The binder covers a largely helical surface of its target, a bacterial DUF3791 domain-containing protein. Two stretches of the target chain form this site, which mixes nonpolar side chains with acidic residues and lysines. The binder, a 92-residue minibinder, meets it with helix 3, helix 4 and the loop between them.

Target sequence: MTTKESAIYGLLEDFGYSQGMILTAMKILSQSKAAQEEVVLYLYDNQPTEKEFIEYLADICEGNKQNK

Starting binder sequence: PSILDKLREVFKELNAFDAEVDRRLEAAVATGKPNIAKAMVIAIIKDFLENAVKSGVEFTPEILKKTAELFELAEELQELFRRANGGADANN

Predicted starting complex, target first:
């Protein structure tokens, strides 16, 4: 786990998400450095519920393929 | 279909439905208490996510969207019981 990934992990803990949600998020985010940068802004801007956050993660997965 | 039936169906679609999940869902509905029922369903969802990560499940957009549907159904269950209690949250 990189230093940036460790920081995001801690941020997700600070937002109060469960370990299962955090690990799911980190698995998805590990695949895209751009998504890692975006998620920090998204979290502070939106303070999402778990439902909203999981929907965001789904969009990240789909967004990586939008240009195809 | 009832909220319970919808929860069962989505957990089946996620290949995460068994007798233990069903007992926990039934227990949540049996409380009739909005915040407690929602928290119990959310606990089942969180356990599913933790187990899925440990098992190496690939989180496709479809799986993530179905998981979001489970959270929405937990909210709907809470609202159902909130309406049944005359809109009172304090009695949980």
């Amino acid at each position: 786990m990189t230093t940036k990934e460790s920081a995001i992990y801690g941020l997700l803990e600070d937002f109060g998400y469960s370990q299962g949600m955090i690990l799911t998020a980190m698995k998805i985010l590990s695949q895209s450095k751009a998504a890692q940068e975006e998620v920090v802004l998204y979290l502070y801007d939106n303070q999402p519920t778990e439902k909203e956050f999981i929907e965001y993660l789904a969009d990240i997965c789909e967004g990586n393929k939008q240009n195809k | 279909p009832s909220i319970l039936d919808k929860l069962r169906e989505v957990f089946k679609e996620l290949n995460a439905f068994d007798a233990e999940v069903d007992r926990r869902l039934e227990a949540a509905v049996a409380t009739g208490k909005p915040n407690i029922a929602k928290a119990m369903v959310i606990a089942i969802i969180k356990d599913f996510l933790e187990n899925a990560v440990k098992s190496g499940v690939e989180f496709t957009p479809e799986i993530l969207k179905k998981t979001a549907e489970l959270f929405e159904l937990a909210e709907e269950l809470q609202e159902l019981f909130r309406r049944a209690n005359g809109g009172a949250d304090a009695n949980n």

The site takes in target residues from S18 to I28 and from E50 to K65. All structures and changes in binding here come from prediction, not measurement. Each design adds a mutation to the running best, initially the starting binder, and is compared with it.

## Design 1: V57E

What happens when V57E puts an acidic side chain in the binder's loop? The predicted effect is about neutral, and the starting binder remains the running best. V57 makes a backbone hydrogen bond to target K27, whereas E57 only grazes that lysine and forms no salt bridge. This suggests that the valine side chain contributes little and that a nearby opposite charge need not help.

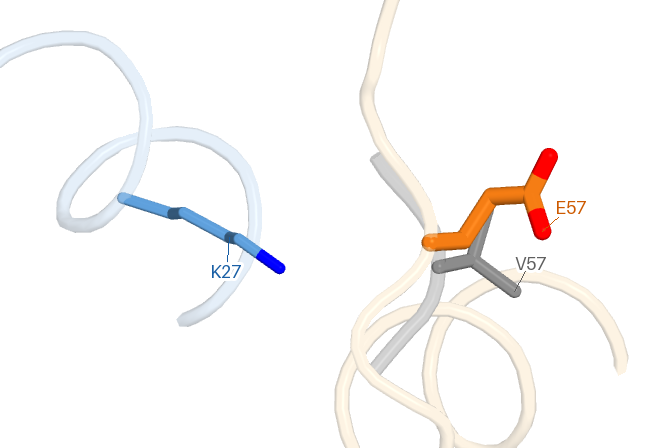
V57E is shown with the old side chain in gray, the new one in orange and target K27 in blue. Throughout, dashed lines are the polar contacts of just the one model drawn; the text goes by what most predictions agree on, which may be fewer bonds.

## Design 2: L49A

How does the binder fare with L49A in helix 3? It is far inferior by the score, so leucine stays. L49 rests against target G20 and M21, while the alanine variant cannot be placed on the target with confidence. Glycine has no side chain, and leucine probably fills the space over G20 in a way that a methyl group cannot.

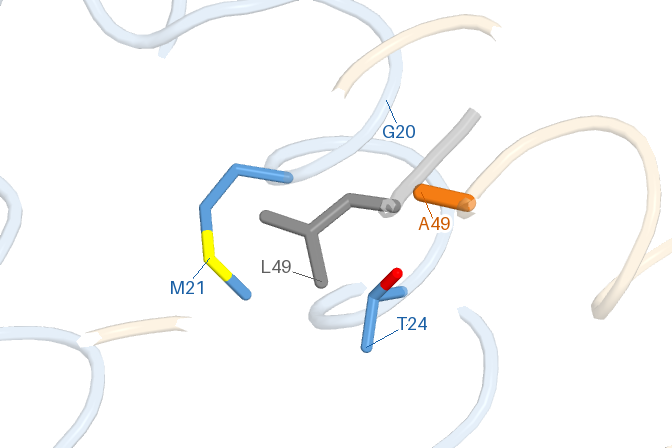
L49A is shown beside target G20, M21 and T24.

## Design 3: F71I

In helix 4, what comes of F71I, which trades an aromatic ring for a branched side chain? The predicted effect is strongly negative, and the mutation is dropped. F71 lies against target M21, E50 and K51; with isoleucine, no reliable bound arrangement emerges. Both residues are hydrophobic, so the size and flat shape of the ring may be what counts.

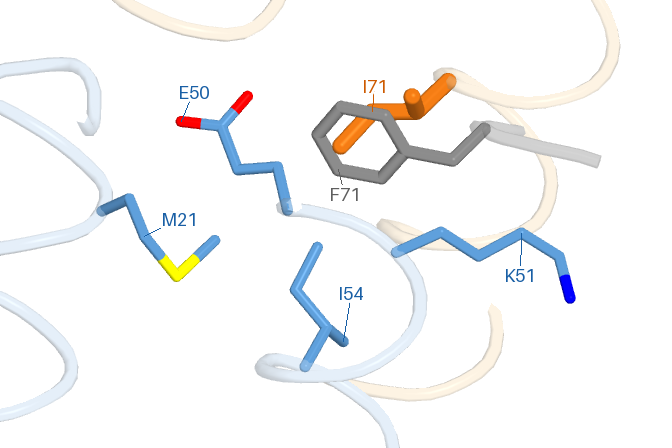
F71I appears with target M21, E50, K51 and I54.

## Design 4: F71Q

Where does F71Q, with a polar amide at the same position, rank? By the score it is far inferior to the running best, which keeps F71. The prediction gives no trustworthy placement for this variant, so its contacts are unknown. Glutamine is plausibly a poor substitute for a nonpolar ring against target M21 and the carbon portions of E50 and K51.

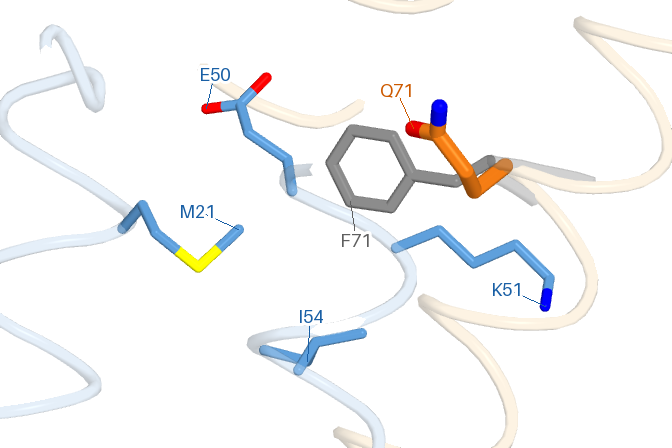
F71Q is laid onto the earlier design's pose, beside target M21, E50, K51 and I54.

## Design 5: K65R

What does K65R, an exchange of basic residues in the binder's helix 4, do? Its predicted effect is strongly positive, and this design becomes the running best. The lysine forms a salt bridge with target E62. Arginine keeps that pairing, adds a bridge to target D59 and packs against A58. Its broad guanidinium group probably spans the neighboring acids more readily than lysine's compact amino group.

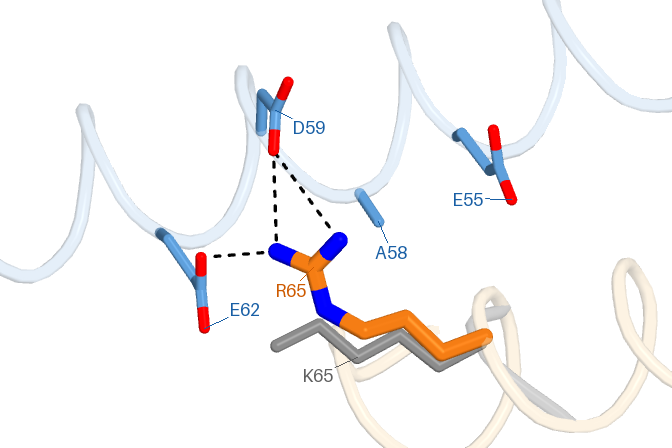
K65R is shown with target E55, A58, D59 and E62.

## Design 6: L64F

With R65 carried forward, how does L64F in helix 4 compare? The design is far inferior by the score and is set aside. L64 nestles among target I28, I54, L57, A58 and C61. Phenylalanine touches all of these and T24 as well, but binder F59 loses its contact with target I28. The site seems fitted to leucine's shape, and the ring may crowd its neighbor.

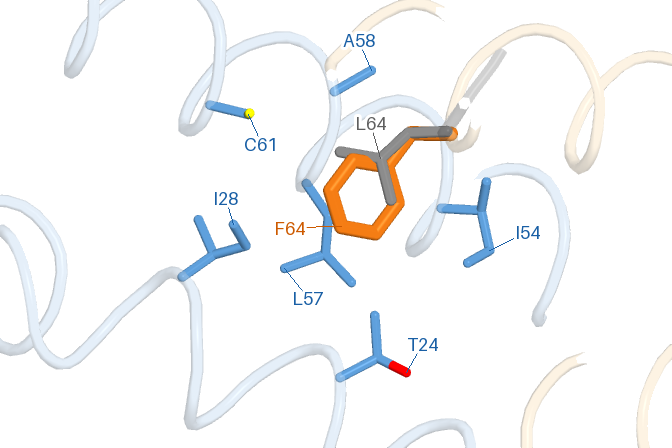
L64F sits among target T24, I28, I54, L57, A58 and C61.

## Design 7: V53L

What follows when V53L lengthens a side chain in helix 3? The predicted effect is sharply negative, so valine is retained. In the running best, V53 contacts target L23 and T24; leucine contacts G20 and L23. Meanwhile, binder L49 loses target G20 and binder F59 loses target K27. The longer side chain appears to intrude on the space L49 uses and unsettle the nearby packing.

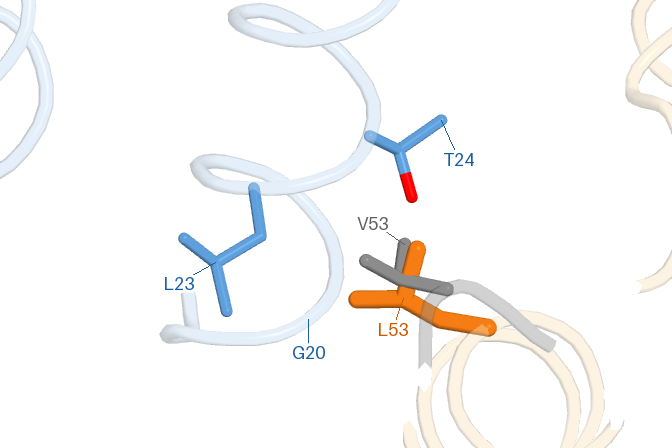
V53L is drawn with target G20, L23 and T24.

## Design 8: L49R

How does L49R, which brings a long, charged side chain to helix 3, turn out? It is far inferior by the score, leaving the running best unchanged. Leucine covers target G20 and M21, but the arginine variant has no dependable modelled position on the target. A likely reason is that arginine fits this spot poorly and its charge is costly to bury.

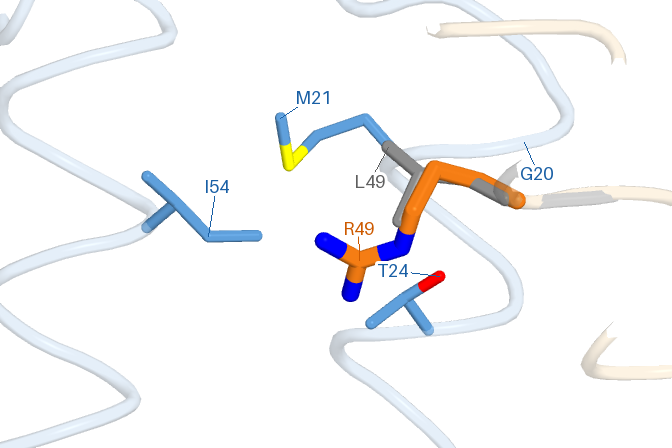
L49R is laid onto the earlier design's pose, near target G20, M21, T24 and I54.

## Design 9: I42H

What is the result of I42H, earlier along helix 3? The predicted effect is positive, and H42 joins R65 in the running best. I42 makes only glancing contact with target E50, whereas histidine forms a hydrogen bond to it. An imidazole ring can donate a hydrogen bond to a carboxylate, which isoleucine's side chain cannot, and this probably accounts for the gain.

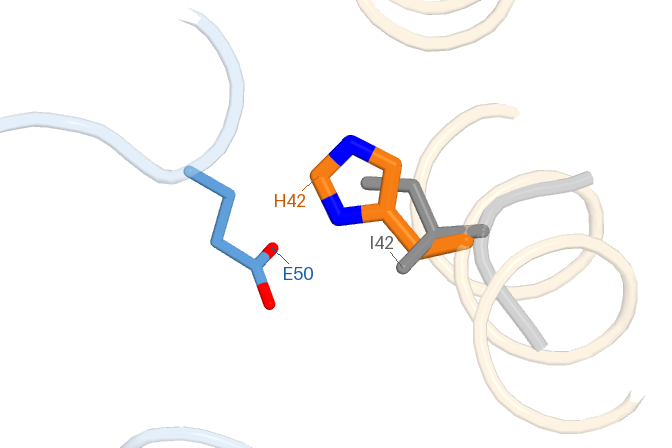
I42H is shown next to target E50.

## Design 10: L64M

How does the unbranched, flexible side chain of L64M perform? By the score, this design is much inferior, and L64 stays. Methionine keeps target I28, I54, L57 and A58 but exchanges C61 for T24. Binder R65 also loses its salt bridge to target E62, although binder E62 gains one with target K65 and binder F71 reaches target I54. Departing from leucine's shape may shift how helix 4 sits.

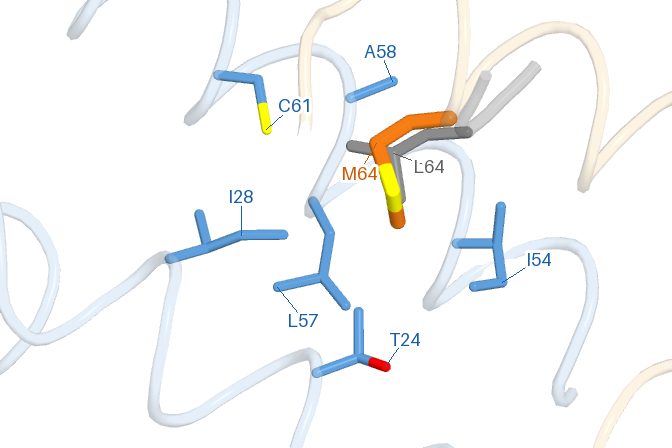
L64M appears among target T24, I28, I54, L57, A58 and C61.

## Design 11: R65P

What does R65P do in helix 4? The predicted effect is heavily negative, so arginine is kept. Its salt bridges to target D59 and E62 vanish, and proline scarcely reaches A58. Binder A68 also loses target E55, while binder K46 gains a bridge to target E50. The missing arginine bridges are a likely cause, perhaps compounded by proline's tendency to distort a helix.

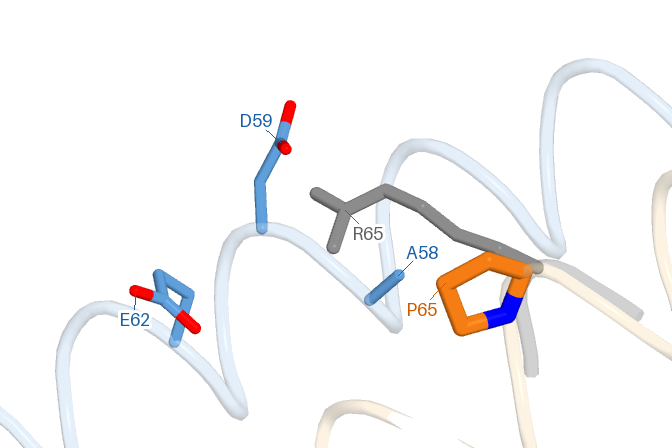
R65P is drawn with target A58, D59 and E62.

## Design 12: L64I

Does it matter when L64I replaces leucine with its isomer? It does: the design is far inferior by the score and is not carried forward. Isoleucine holds target I28, L57 and A58 but gives up I54 and C61, and binder A68 loses target E55. Since phenylalanine and methionine also fare badly, this position appears to need leucine's particular shape as well as its hydrophobicity.

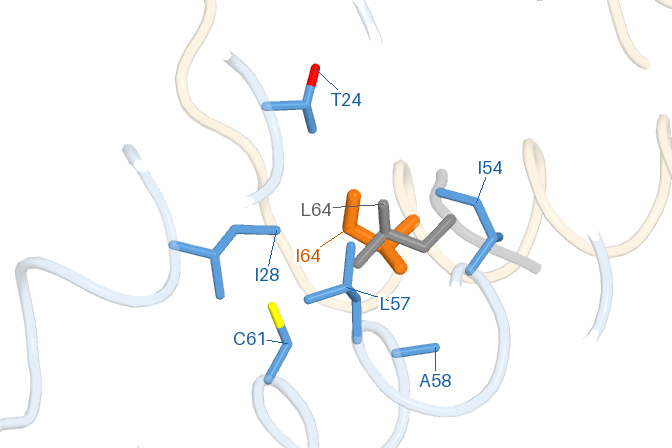
L64I is shown with target T24, I28, I54, L57, A58 and C61.

## Design 13: L49Y

What happens when L49Y places an aromatic ring in helix 3? A large negative effect is predicted, and the running best stands. Tyrosine retains target G20 and M21 and extends to T24 and I54. However, binder V53 loses target T24 and binder T67 loses target I54, even as binder F71 gains I54. The ring seems to take over surface its neighbors already cover, spoiling their fit.

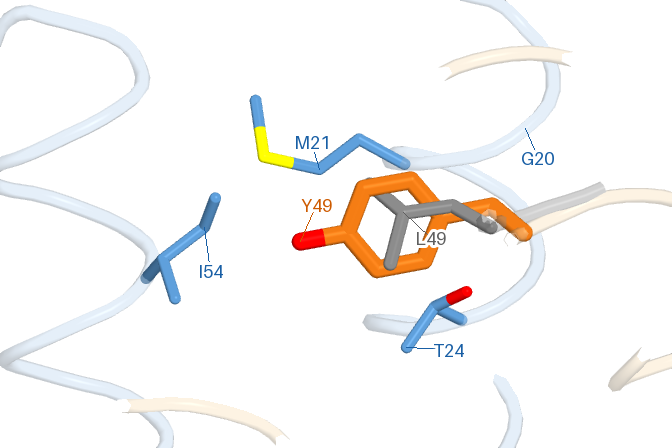
L49Y lies beside target G20, M21, T24 and I54.

## Design 14: F71H

How does F71H, a swap of one ring for another, compare? It is markedly inferior by the score, so F71 remains. Histidine still meets target E50 and K51 but no longer M21, while binder A68 picks up target I54. Taken with the isoleucine and glutamine variants, this suggests that the position needs a large nonpolar ring able to reach the methionine.

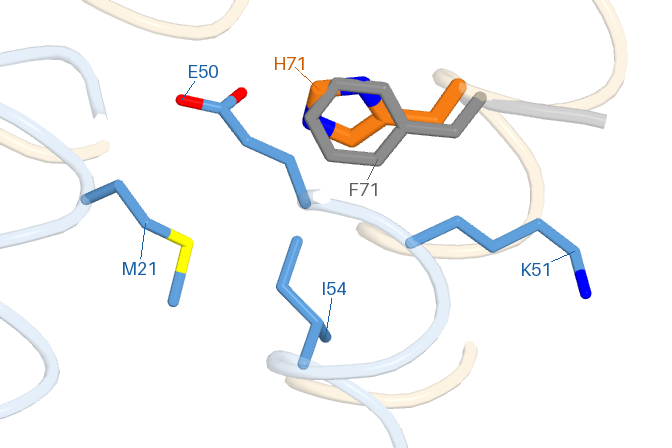
F71H is drawn with target M21, E50, K51 and I54.

## Design 15: L49P

Where does L49P leave the binder? The predicted effect is strongly negative, and leucine is again retained. Proline touches target G20 but not M21. Elsewhere, binder K46 trades target S18 for a salt bridge with E50, binder F71 trades target K51 for I54, and binder A68 also gains I54. Proline probably fails to fill leucine's space and may bend helix 3 as well.

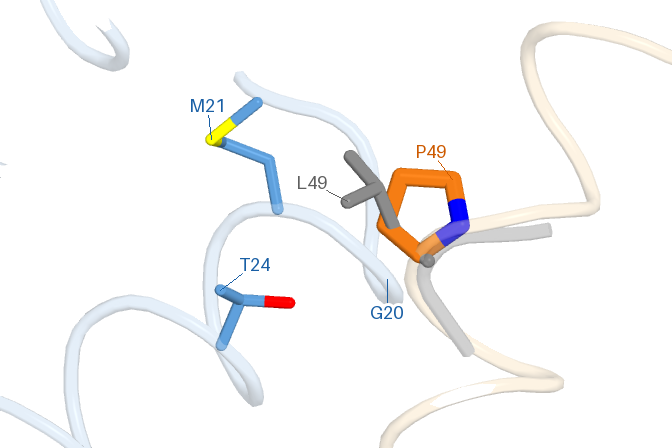
L49P appears with target G20, M21 and T24.

## Design 16: K46G

What results when K46G removes a side chain from helix 3? The design is superior by the score and becomes the running best. Before the mutation, K46 leans on target S18 but lacks the bridge to target E50 seen in the starting binder. Glycine just brushes S18 and G20, and binder F71 gains contact with target I54. The binder may settle more comfortably without the lysine, but the contacts do not clearly explain the gain.

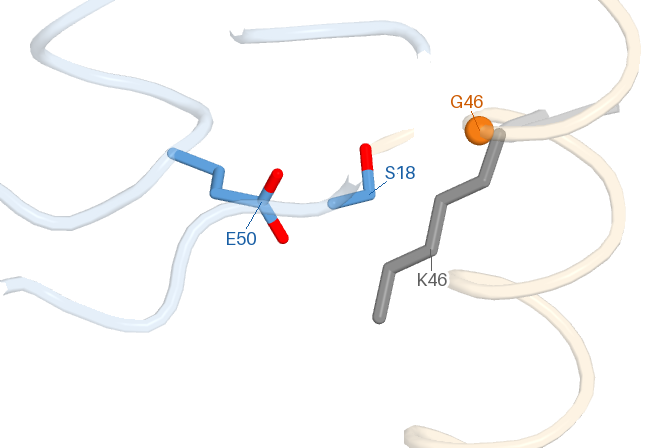
K46G is shown near target S18 and E50.

## The best design and what the target wants

The best design overall combines I42H, K46G and K65R. It is far superior to the starting binder by the score, and its interface is predicted with confidence.

Final binder sequence: PSILDKLREVFKELNAFDAEVDRRLEAAVATGKPNIAKAMVHAIIGDFLENAVKSGVEFTPEILRKTAELFELAEELQELFRRANGGADANN

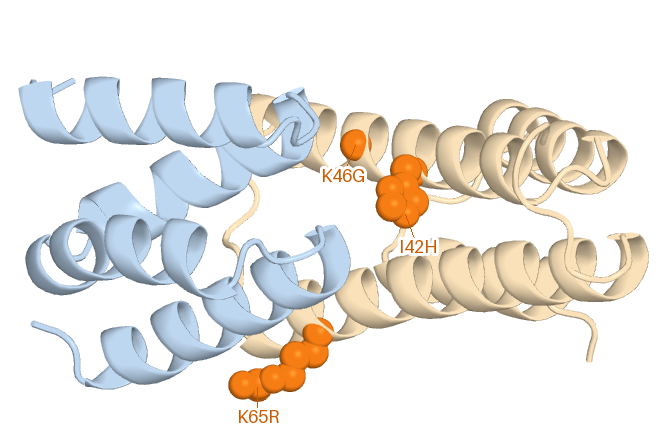
The whole final complex shows the target in pale blue and the binder in pale orange, with the side chains that differ from the start as orange spheres.

The predictions favor a closely fitted hydrophobic center. Binder L49 covers target G20 and M21, binder L64 sits among target I28, I54, L57, A58 and C61, and binder F71 lies against target M21, E50, K51 and I54. Every replacement tried at these positions is far inferior by the score. Beside them, binder position 53 favors valine over leucine against target L23 and T24. Binder F59, P61, T67, A68 and E72 also touch the target, but their preferences are untested.

Around this center, the predictions favor polar groups that reach the target's acids: arginine at binder position 65 for D59 and E62, and histidine at binder position 42 for E50. Glycine is preferred to lysine at binder position 46, while loop position 57 accepts valine or glutamate about equally.

The changes to avoid, by these predictions, are proline at the binder's helical positions 49 and 65, smaller or more polar residues at 49 and 71, and bulkier ones at 49, 53 and 64. A larger side chain can touch more of the target while its neighbors lose their contacts, so each mutation is best judged across the whole interface.